# Swapping residues in an antibody Fv against a YHS domain-containing protein

The target is a YHS domain-containing protein from Chloroflexota, possibly just one domain of it: MSVAIDPVCGMEVEIHDEALTATIDVASLSVATQPGRTAGAPDPNVAGGERFWFCGRGCLLDFQDEPERFLDAGFQPSGM

The starting antibody Fv is: VH: QVQLQQSGAELVRPGTSVKISCKASGYTFTDQQIGWVKQRPGHGLEWIGDIYPGEGKPNYNEKFKGKATLTADTSSSTAYMQLSSLTSEDSAVYFCATRIDSVMYWGQGTTLTVSS VL: DIQMTQSSSSFSVSLGDRTTITCKASEDLGHHLAWFQQKPGNAPRLLISGVSDLLTGVPSRFSGSGSGKDYTLSITSLQTEDVATYYCQQHRSAVVTFGGGTKLEIK

Computed backbone of the complex, before any changes:
């Protein structure tokens, strides 16, 4: 059973067919080359894309609004 | 300018199916989820589910699994909701919606009337 | 699923008065609470996200507050264009749910 870490709240999310997920073209972001940034799973269907998983829709929406904020190496998840 | 344009009103018989469309323009269709909401008179708003067109993956409210099927056609920037095995309980206004940079955009609504 | 309860289904309110609409959740929502306005014949309009963050173009007479399971929407000087039904919505979980709605009417 695979798990991922929600990049917004830091909680573990079980990976399954109905899990909340989004793929972001991280390669196009300024944070892409930052050492120590948060990384998602490579998405084989999207060149330069990384997939992320979320514990709830609020975290998904927050992430989509400000992806570079949550991927920055200095970001500290504070929970929900 | 972001716009969601829904297909027109439907009058159908029980036991049939209907497919409602939601055509998006003014943004990159594959970047944002499209959500669907049901509103019956006196019953408020119910979230049906949403679909992420970039991956074609829907998420459903359990109440609507088996009733609603969400799809998207990226070549036409159009999301679809099919409702099956229609009953009078499915008579409602249905909205599509998306959220971009903290702003929500809604379709104009599609009225479905299921009449015996 | 997280249940959302709006205890009043309708109020009659005088123009210029302060009005408060309440919403109770079955679980702690954090900041994942929104308020929507809907006028007859229209789609809902997002007024407030994150409990208290007014969307651009929403008049400052609207405000939101609350935490945990208890949330409020306030209108400090009711105008004729504020006559509508108001819904709270949680998006804390994967399943989105709305309150039953509160209709404001003019006395």
């Amino acid at each position: 059973m695979s798990v991922a870490i929600d990049p917004v709240c830091g909680m573990e999310v079980e990976i399954h067919d109905e899990a909340l997920t989004a793929t972001i073209d991280v390669a196009s972001l300024s944070v892409a080359t930052q050492p120590g940034r948060t990384a998602g799973a490579p998405d084989p269907n999207v060149a330069g894309g990384e997939r992320f998983w979320f514990c709830g829709r609020g975290c998904l929406l927050d992430f989509q609004d400000e992806p570079e904020r949550f991927l920055d190496a200095g970001f500290q998840p504070s929970g929900m | 300018q972001v716009q969601l344009q829904q297909s027109g009103a439907e009058l159908v018989r029980p036991g049939t199916s209907v497919k409602i469309s939601c055509k998006a323009s003014g943004y990159t269709f594959t970047d944002q989820q499209i959500g669907w909401v049901k509103q019956r008179p006196g019953h408020g708003l119910e979230w049906i589910g949403d679909i992420y067109p970039g991956e074609g993956k829907p998420n459903y409210n359990e109440k609507f699994k088996g009733k609603a099927t969400l799809t998207a056609d990226t070549s036409s920037s159009t999301a679809y909701m099919q409702l099956s095995s229609l009953t009078s309980e499915d008579s409602a206004v249905y909205f599509c919606a998306t959220r971009i940079d903290s702003v929500m955009y809604w379709g104009q609504g599609t009225t479905l009337t299921v009449s015996s | 699923d997280i249940q959302m309860t709006q205890s009043s289904s309708s109020f009659s309110v005088s123009l210029g008065d302060r009005t408060t609409i309440t919403c109770k959740a079955s679980e702690d929502l954090g900041h994942h609470l929104a308020w929507f306005q809907q006028k007859p014949g229209n789609a809902p309009r997002l007024l407030i996200s994150g409990v208290s963050d007014l969307l651009t173009g929403v008049p400052s007479r609207f405000s939101g507050s609350g935490s945990g399971k208890d949330y409020t929407l306030s209108i400090t000087s009711l105008q004729t264009e504020d006559v509508a039904t108001y819904y709270c919505q949680q998006h804390r979980s994967a399943v989105v749910t709305f309150g039953g709605g509160t209709k404001l009417e003019i006395k």

Numbering runs sequentially along each chain, not by an antibody scheme. All structures and binding effects here, however plausible, are computed predictions rather than measurements.

The site centers on a target helical region spanning R57 to D65, alongside a loop and strand running from D17 to T23. Target R57 forms a salt bridge with heavy-chain D50, rests against heavy-chain W47 and hydrogen-bonds with the backbone of light-chain S93 and A94. Further along, target G58 meets light-chain H32 and H91, target D62 bonds to light-chain H31, and target D65 pairs with heavy-chain R99 and S102. CDR-H2 covers the loop and strand and reaches target R51.

## Heavy-chain R99H+D101K

This pair of CDR-H3 swaps is computed to be favorable, and the candidate becomes the current lead. Heavy-chain H99 keeps the arginine's contact with target L61 but gives up its salt bridge to target D65. Heavy-chain position 101 only grazes D65 before and after, while heavy-chain E55 gains a hydrogen bond to target T21.

Replacing an acid with a lysine near D65 may ease charge repulsion, but the swaps arrive together, so neither can take the credit alone.

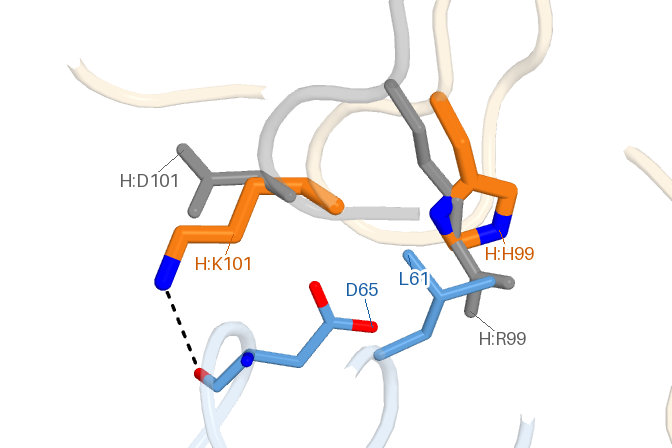
Heavy-chain R99H+D101K beside target L61 and D65, with old side chains in gray, new ones in orange and target residues in blue. Dashes in these pictures mark polar contacts in a single prediction; a bond that most other predictions lack is treated as absent in the text.

## Heavy-chain H99Y + light-chain R92F

With these two aromatic swaps, the modelled interface deteriorates. In the current lead, heavy-chain H99 lies against target L61, and light-chain R92 in CDR-L3 lies against target M80. The candidate cannot be placed reliably on the target, so there are no new contacts to show which swap is responsible.

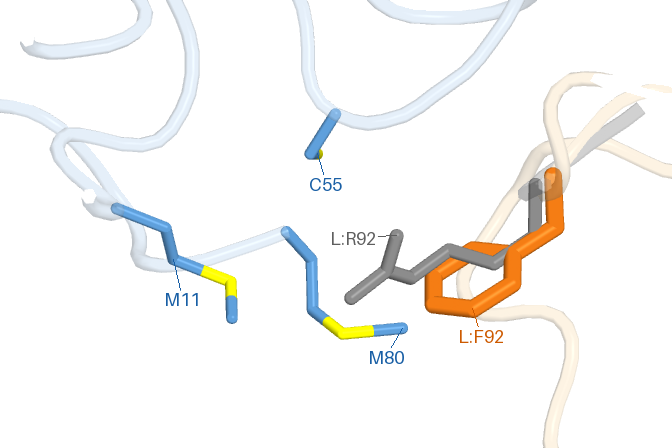
Light-chain R92F with target M11, C55 and M80.

## Light-chain A94G

This CDR-L3 swap is computed to be strongly unfavorable. Light-chain A94 sits against target L20, and the glycine version yields no trustworthy binding orientation. Glycine removes the methyl group and makes the backbone more flexible, which could both cost a hydrophobic contact and unsettle the loop beside target R57.

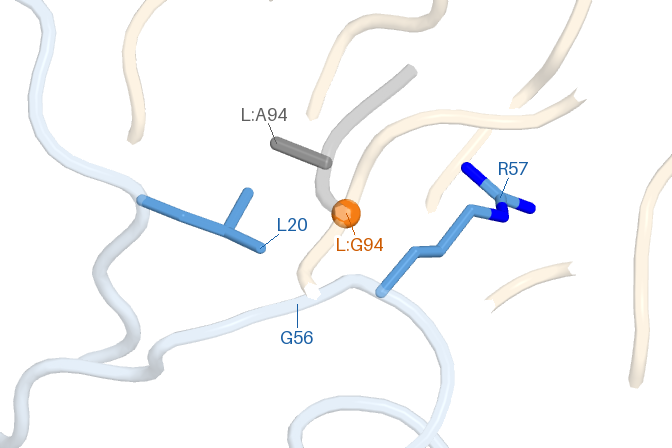
Light-chain A94G superimposed on the earlier design's pose, near target L20, G56 and R57.

## Light-chain R92H

The modelled interface holds about level, and the current lead keeps its arginine. Light-chain R92 contacts target M80, whereas histidine only brushes target G56, R57 and G58. Light-chain H32 gains a hydrogen bond to target D62, but heavy-chain E55 loses its bond to target T21 and light-chain H91 loses its packing against G58. These changes may cancel, and the M80 contact looks dispensable.

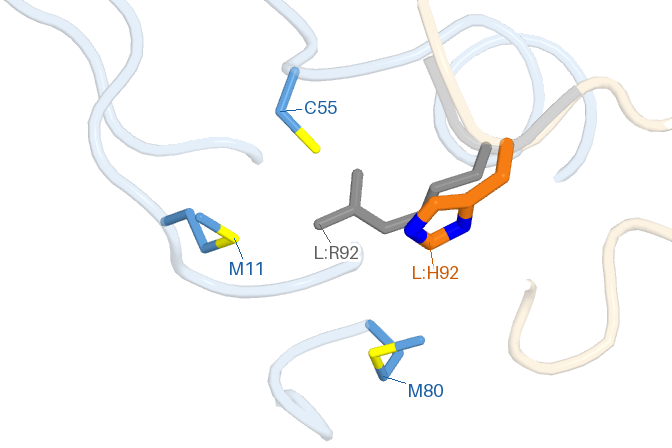
Light-chain R92H shown with target M11, C55 and M80.

## Light-chain H32Y

The modelled interface improves with this CDR-L1 swap, which joins heavy-chain R99H+D101K in the current lead. Histidine lies against target G58 alone. Tyrosine extends across target G58, C59 and D62 and also hydrogen-bonds to D62.

A glycine leaves the helix surface open to a flat ring, and tyrosine's hydroxyl is a good donor for a carboxylate. The gain plausibly comes from combining the two.

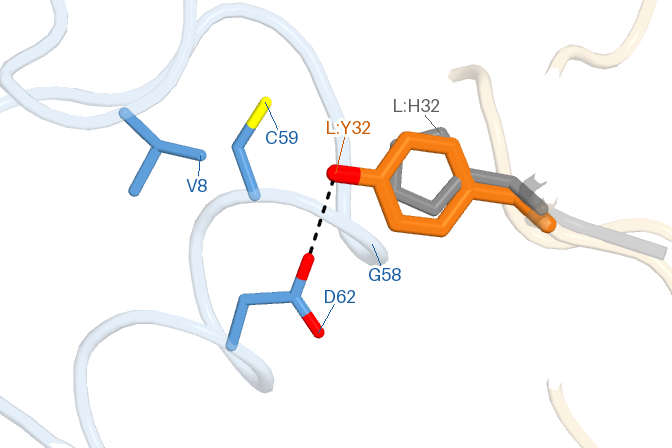
Light-chain H32Y among target V8, G58, C59 and D62.

## Light-chain Y32F

Removing just the hydroxyl is computed to be highly unfavorable. Phenylalanine still covers target G58 and C59 and picks up target M80, but both the hydrogen bond and the packing with target D62 disappear. This close comparison suggests that a ring alone is not enough here, and that a polar group able to reach D62 matters.

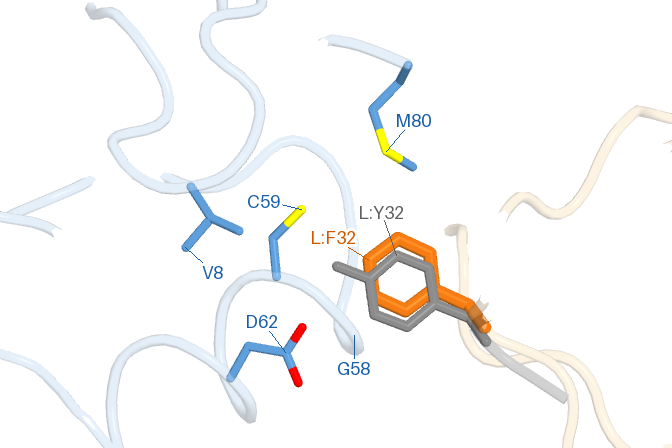
Light-chain Y32F with target V8, G58, C59, D62 and M80.

## Light-chain Y32D

With aspartate here, the modelled interface deteriorates sharply. The short side chain gives up tyrosine's contacts and hardly reaches target G58. Light-chain H31 also loses its hydrogen bond to target D62, and a backbone bond to target R57 shifts from light-chain S93 to H91. Besides removing the ring, the swap puts a negative charge near D62, which probably adds repulsion.

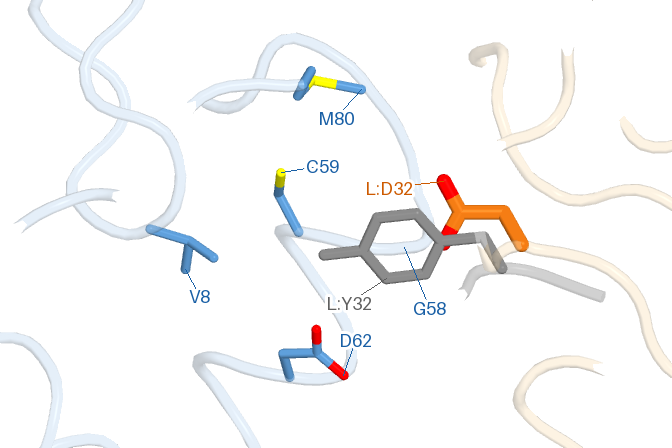
Light-chain Y32D near target V8, G58, C59, D62 and M80.

## Light-chain V96Q

This CDR-L3 candidate is computed to be markedly unfavorable. Valine makes only glancing contact with target R57, while glutamine lies against target A47 in a different binding orientation. A longer, polar side chain may not fit beside R57 in the original arrangement. A residue can matter even when it has little direct contact with the target.

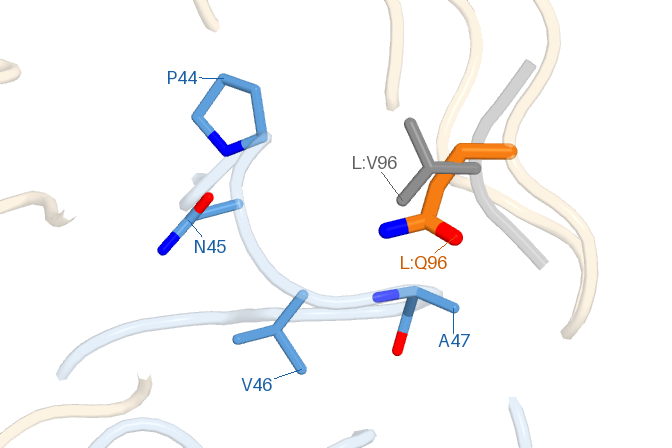
Light-chain V96Q with the old binder overlaid on the new pose, beside target P44, N45, V46 and A47.

## Heavy-chain N59T

The computed effect of this CDR-H2 swap is roughly neutral, so it is not carried forward. Threonine keeps asparagine's contact with target L20 but drops the hydrogen bond to the backbone of target E18. That bond apparently adds little, perhaps because water can satisfy the loop backbone about as well.

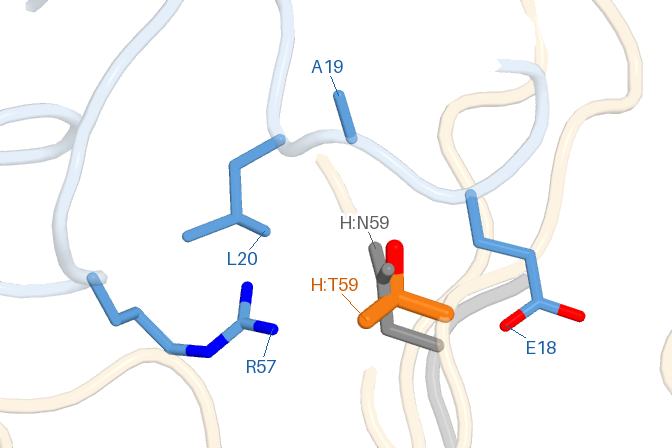
Heavy-chain N59T with target E18, A19, L20 and R57.

## Light-chain Y32I

Isoleucine makes the modelled interface deteriorate severely. No dependable complex emerges, so its contacts cannot be compared with tyrosine's. On chemical grounds, a branched aliphatic side chain offers neither a flat face for target G58 nor a donor for target D62, which may explain the loss.

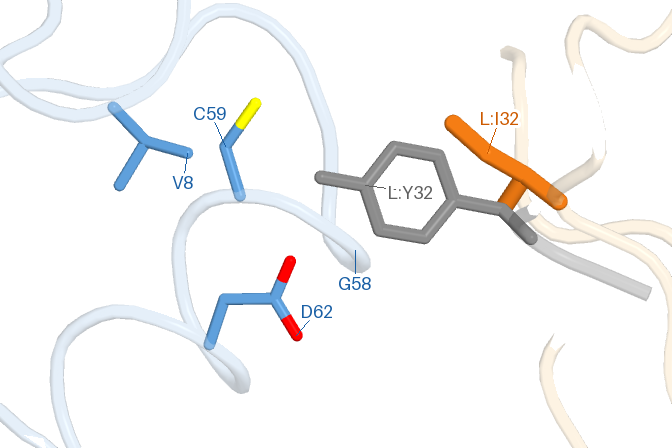
Light-chain Y32I placed on the earlier design's pose, with target V8, G58, C59 and D62.

## Heavy-chain D50S

This CDR-H2 swap is computed to be unfavorable. The salt bridge from heavy-chain D50 to target R57 is lost, and the Fv sits differently, with serine just skimming target N45. The charge pair likely helps set the binding orientation, and a small neutral side chain cannot reproduce it.

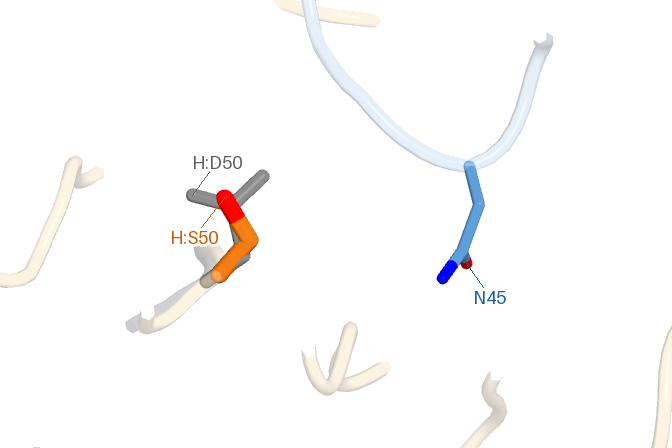
Heavy-chain D50S near target N45, with the old binder superimposed on the new pose.

## Heavy-chain K101G

The modelled interface deteriorates when this CDR-H3 lysine becomes glycine. In the current lead, heavy-chain K101 now engages target D65, hydrogen-bonding to it through its own backbone and also bonding to the backbone of D65. Glycine leaves only a faint contact, and neighboring heavy-chain S102 loses its bond to D65 too.

Lost positive charge and a looser loop are both reasonable explanations. This supports keeping lysine, though it does not separate the effects within heavy-chain R99H+D101K.

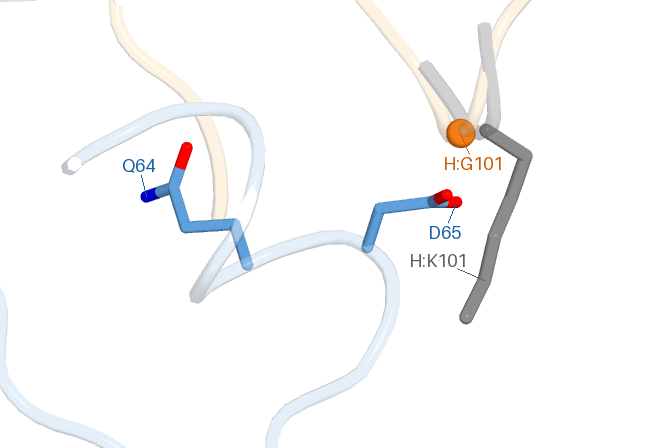
Heavy-chain K101G beside target Q64 and D65.

## Heavy-chain D50N

Exchanging the acid for its amide is computed to be very unfavorable. The salt bridge to target R57 again disappears and the Fv again changes orientation, with asparagine bonding to the backbone of target N45. Asparagine is nearly the same size as aspartate, so this result and the serine result together point to negative charge as the feature that counts.

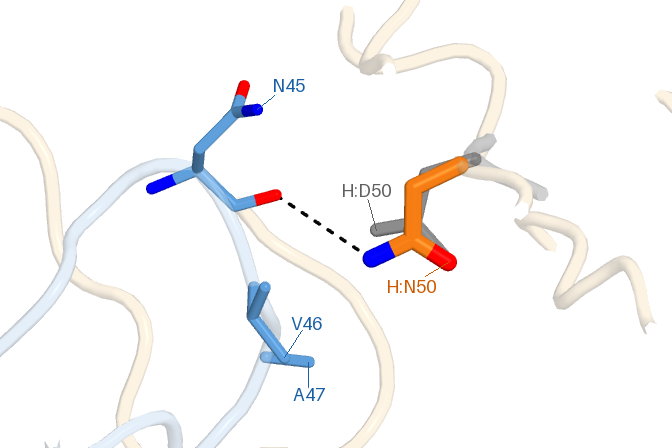
Heavy-chain D50N with the old binder overlaid on the new pose, near target N45, V46 and A47.

## Light-chain Y32N

The modelled interface deteriorates greatly with asparagine in place of tyrosine. The candidate's placement on the target is too uncertain for contacts to explain the result. Asparagine can donate a hydrogen bond, but it is probably too short to cover target G58 and reach target D62 as tyrosine does. Polarity alone seems insufficient.

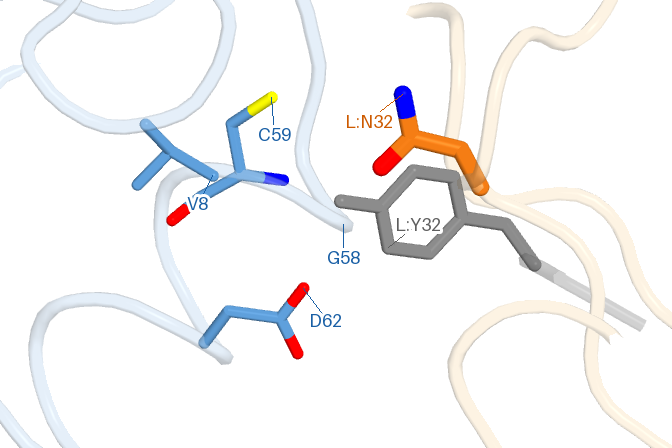
Light-chain Y32N shown with target V8, G58, C59 and D62.

## Heavy-chain S102N + light-chain Y32F

Together, these swaps are computed to be strongly unfavorable. Heavy-chain N102 scarcely meets target D65, where serine makes a hydrogen bond. Light-chain F32 stays against target G58 and C59 but loses target D62. Since light-chain Y32F causes a large drop by itself, the separate cost of heavy-chain S102N, if any, remains unknown.

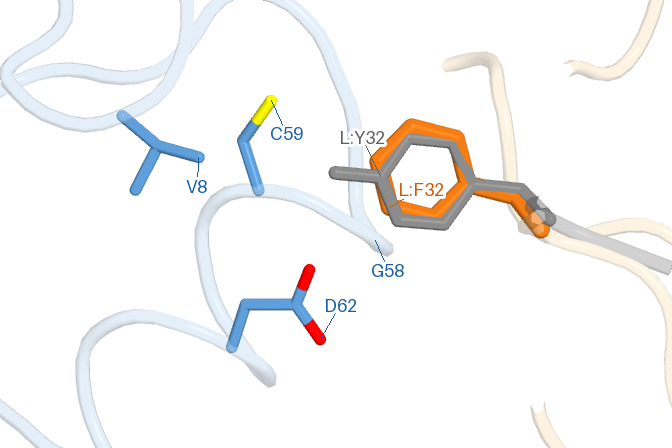
The light-chain Y32F swap of this pair, with target V8, G58, C59 and D62.

## Heavy-chain E55D

Shortening this CDR-H2 acid improves the modelled interface, and the candidate becomes the current lead. Glutamate forms a salt bridge with target R51 and a hydrogen bond with target T23, but it also lies close to the like-charged target D43. Aspartate gives up the T23 bond, keeps the salt bridge, nestles against R51 and no longer crowds D43. Heavy-chain K57 also gains a salt bridge to target D17.

The likely lesson is that a shorter side chain can keep an attraction while avoiding a nearby repulsion.

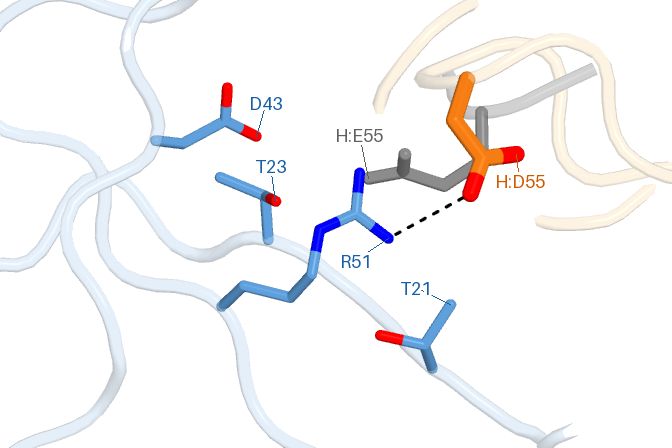
Heavy-chain E55D among target T21, T23, D43 and R51.

## Heavy-chain Q32R

This CDR-H1 swap is computed to be unfavorable by a wide margin. Glutamine only grazes target Q64, whereas arginine lies against it, bonds to its backbone and forms a salt bridge with target D65. Heavy-chain K101 gains a backbone bond to D65 as well.

The losses come elsewhere: heavy-chain Q33 and Y52 lose their contacts with target T21, and heavy-chain K57 loses its salt bridge to target D17. Closer engagement of the helix appears to come at the expense of the loop and strand.

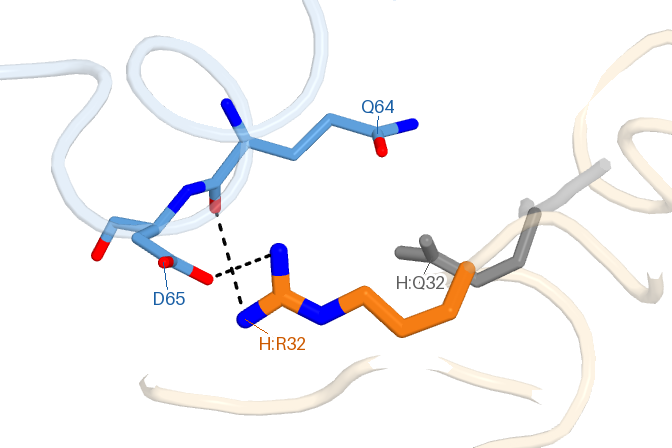
Heavy-chain Q32R beside target Q64 and D65.

## The resulting design

The best design carries heavy-chain E55D+R99H+D101K and light-chain H32Y. It is computed to be far more favorable than the start, and its interface is predicted with confidence.

Its sequence is: VH: QVQLQQSGAELVRPGTSVKISCKASGYTFTDQQIGWVKQRPGHGLEWIGDIYPGDGKPNYNEKFKGKATLTADTSSSTAYMQLSSLTSEDSAVYFCATHIKSVMYWGQGTTLTVSS VL: DIQMTQSSSSFSVSLGDRTTITCKASEDLGHYLAWFQQKPGNAPRLLISGVSDLLTGVPSRFSGSGSGKDYTLSITSLQTEDVATYYCQQHRSAVVTFGGGTKLEIK

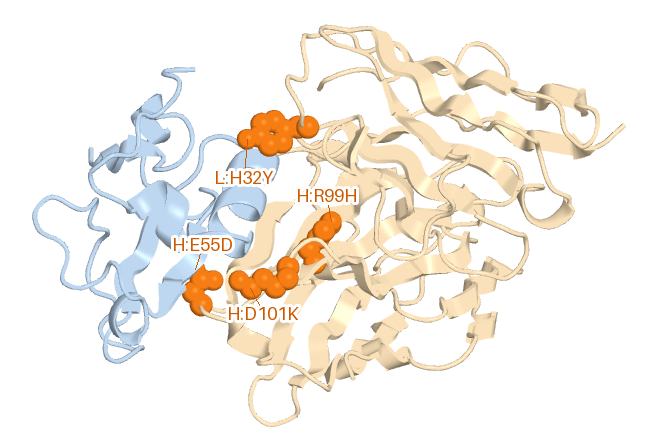
The whole final complex, with the target in pale blue, the binder in pale orange and side chains that differ from the start as orange spheres.

## What this target wants from a binder

At the target helix, the predictions favor an aspartate at heavy-chain 50 to pair with target R57, supported by heavy-chain W47 and the CDR-L3 backbone. They also favor tyrosine at light-chain 32, with its ring over target G58 and its hydroxyl at target D62. Small hydrophobic residues suit light-chain 94 and 96. In CDR-H3, the favored combination is heavy-chain H99 against target L61, with heavy-chain K101 and S102 hydrogen-bonding to target D65.

On the loop and strand side, the models prefer a short acid at heavy-chain 55, which reaches target R51 while staying clear of target D43. Heavy-chain Q33, Y52 and K57 hold the target's D17 to T23 stretch, though none is tested by a swap of its own. Heavy-chain 59 tolerates threonine, and light-chain 92 tolerates histidine.

The predictions argue against neutralizing heavy-chain D50, replacing light-chain Y32, putting glycine at light-chain 94 or heavy-chain 101, and putting glutamine at light-chain 96. They also disfavor arginine at heavy-chain 32, where new contacts on one side of the site come with losses on the other.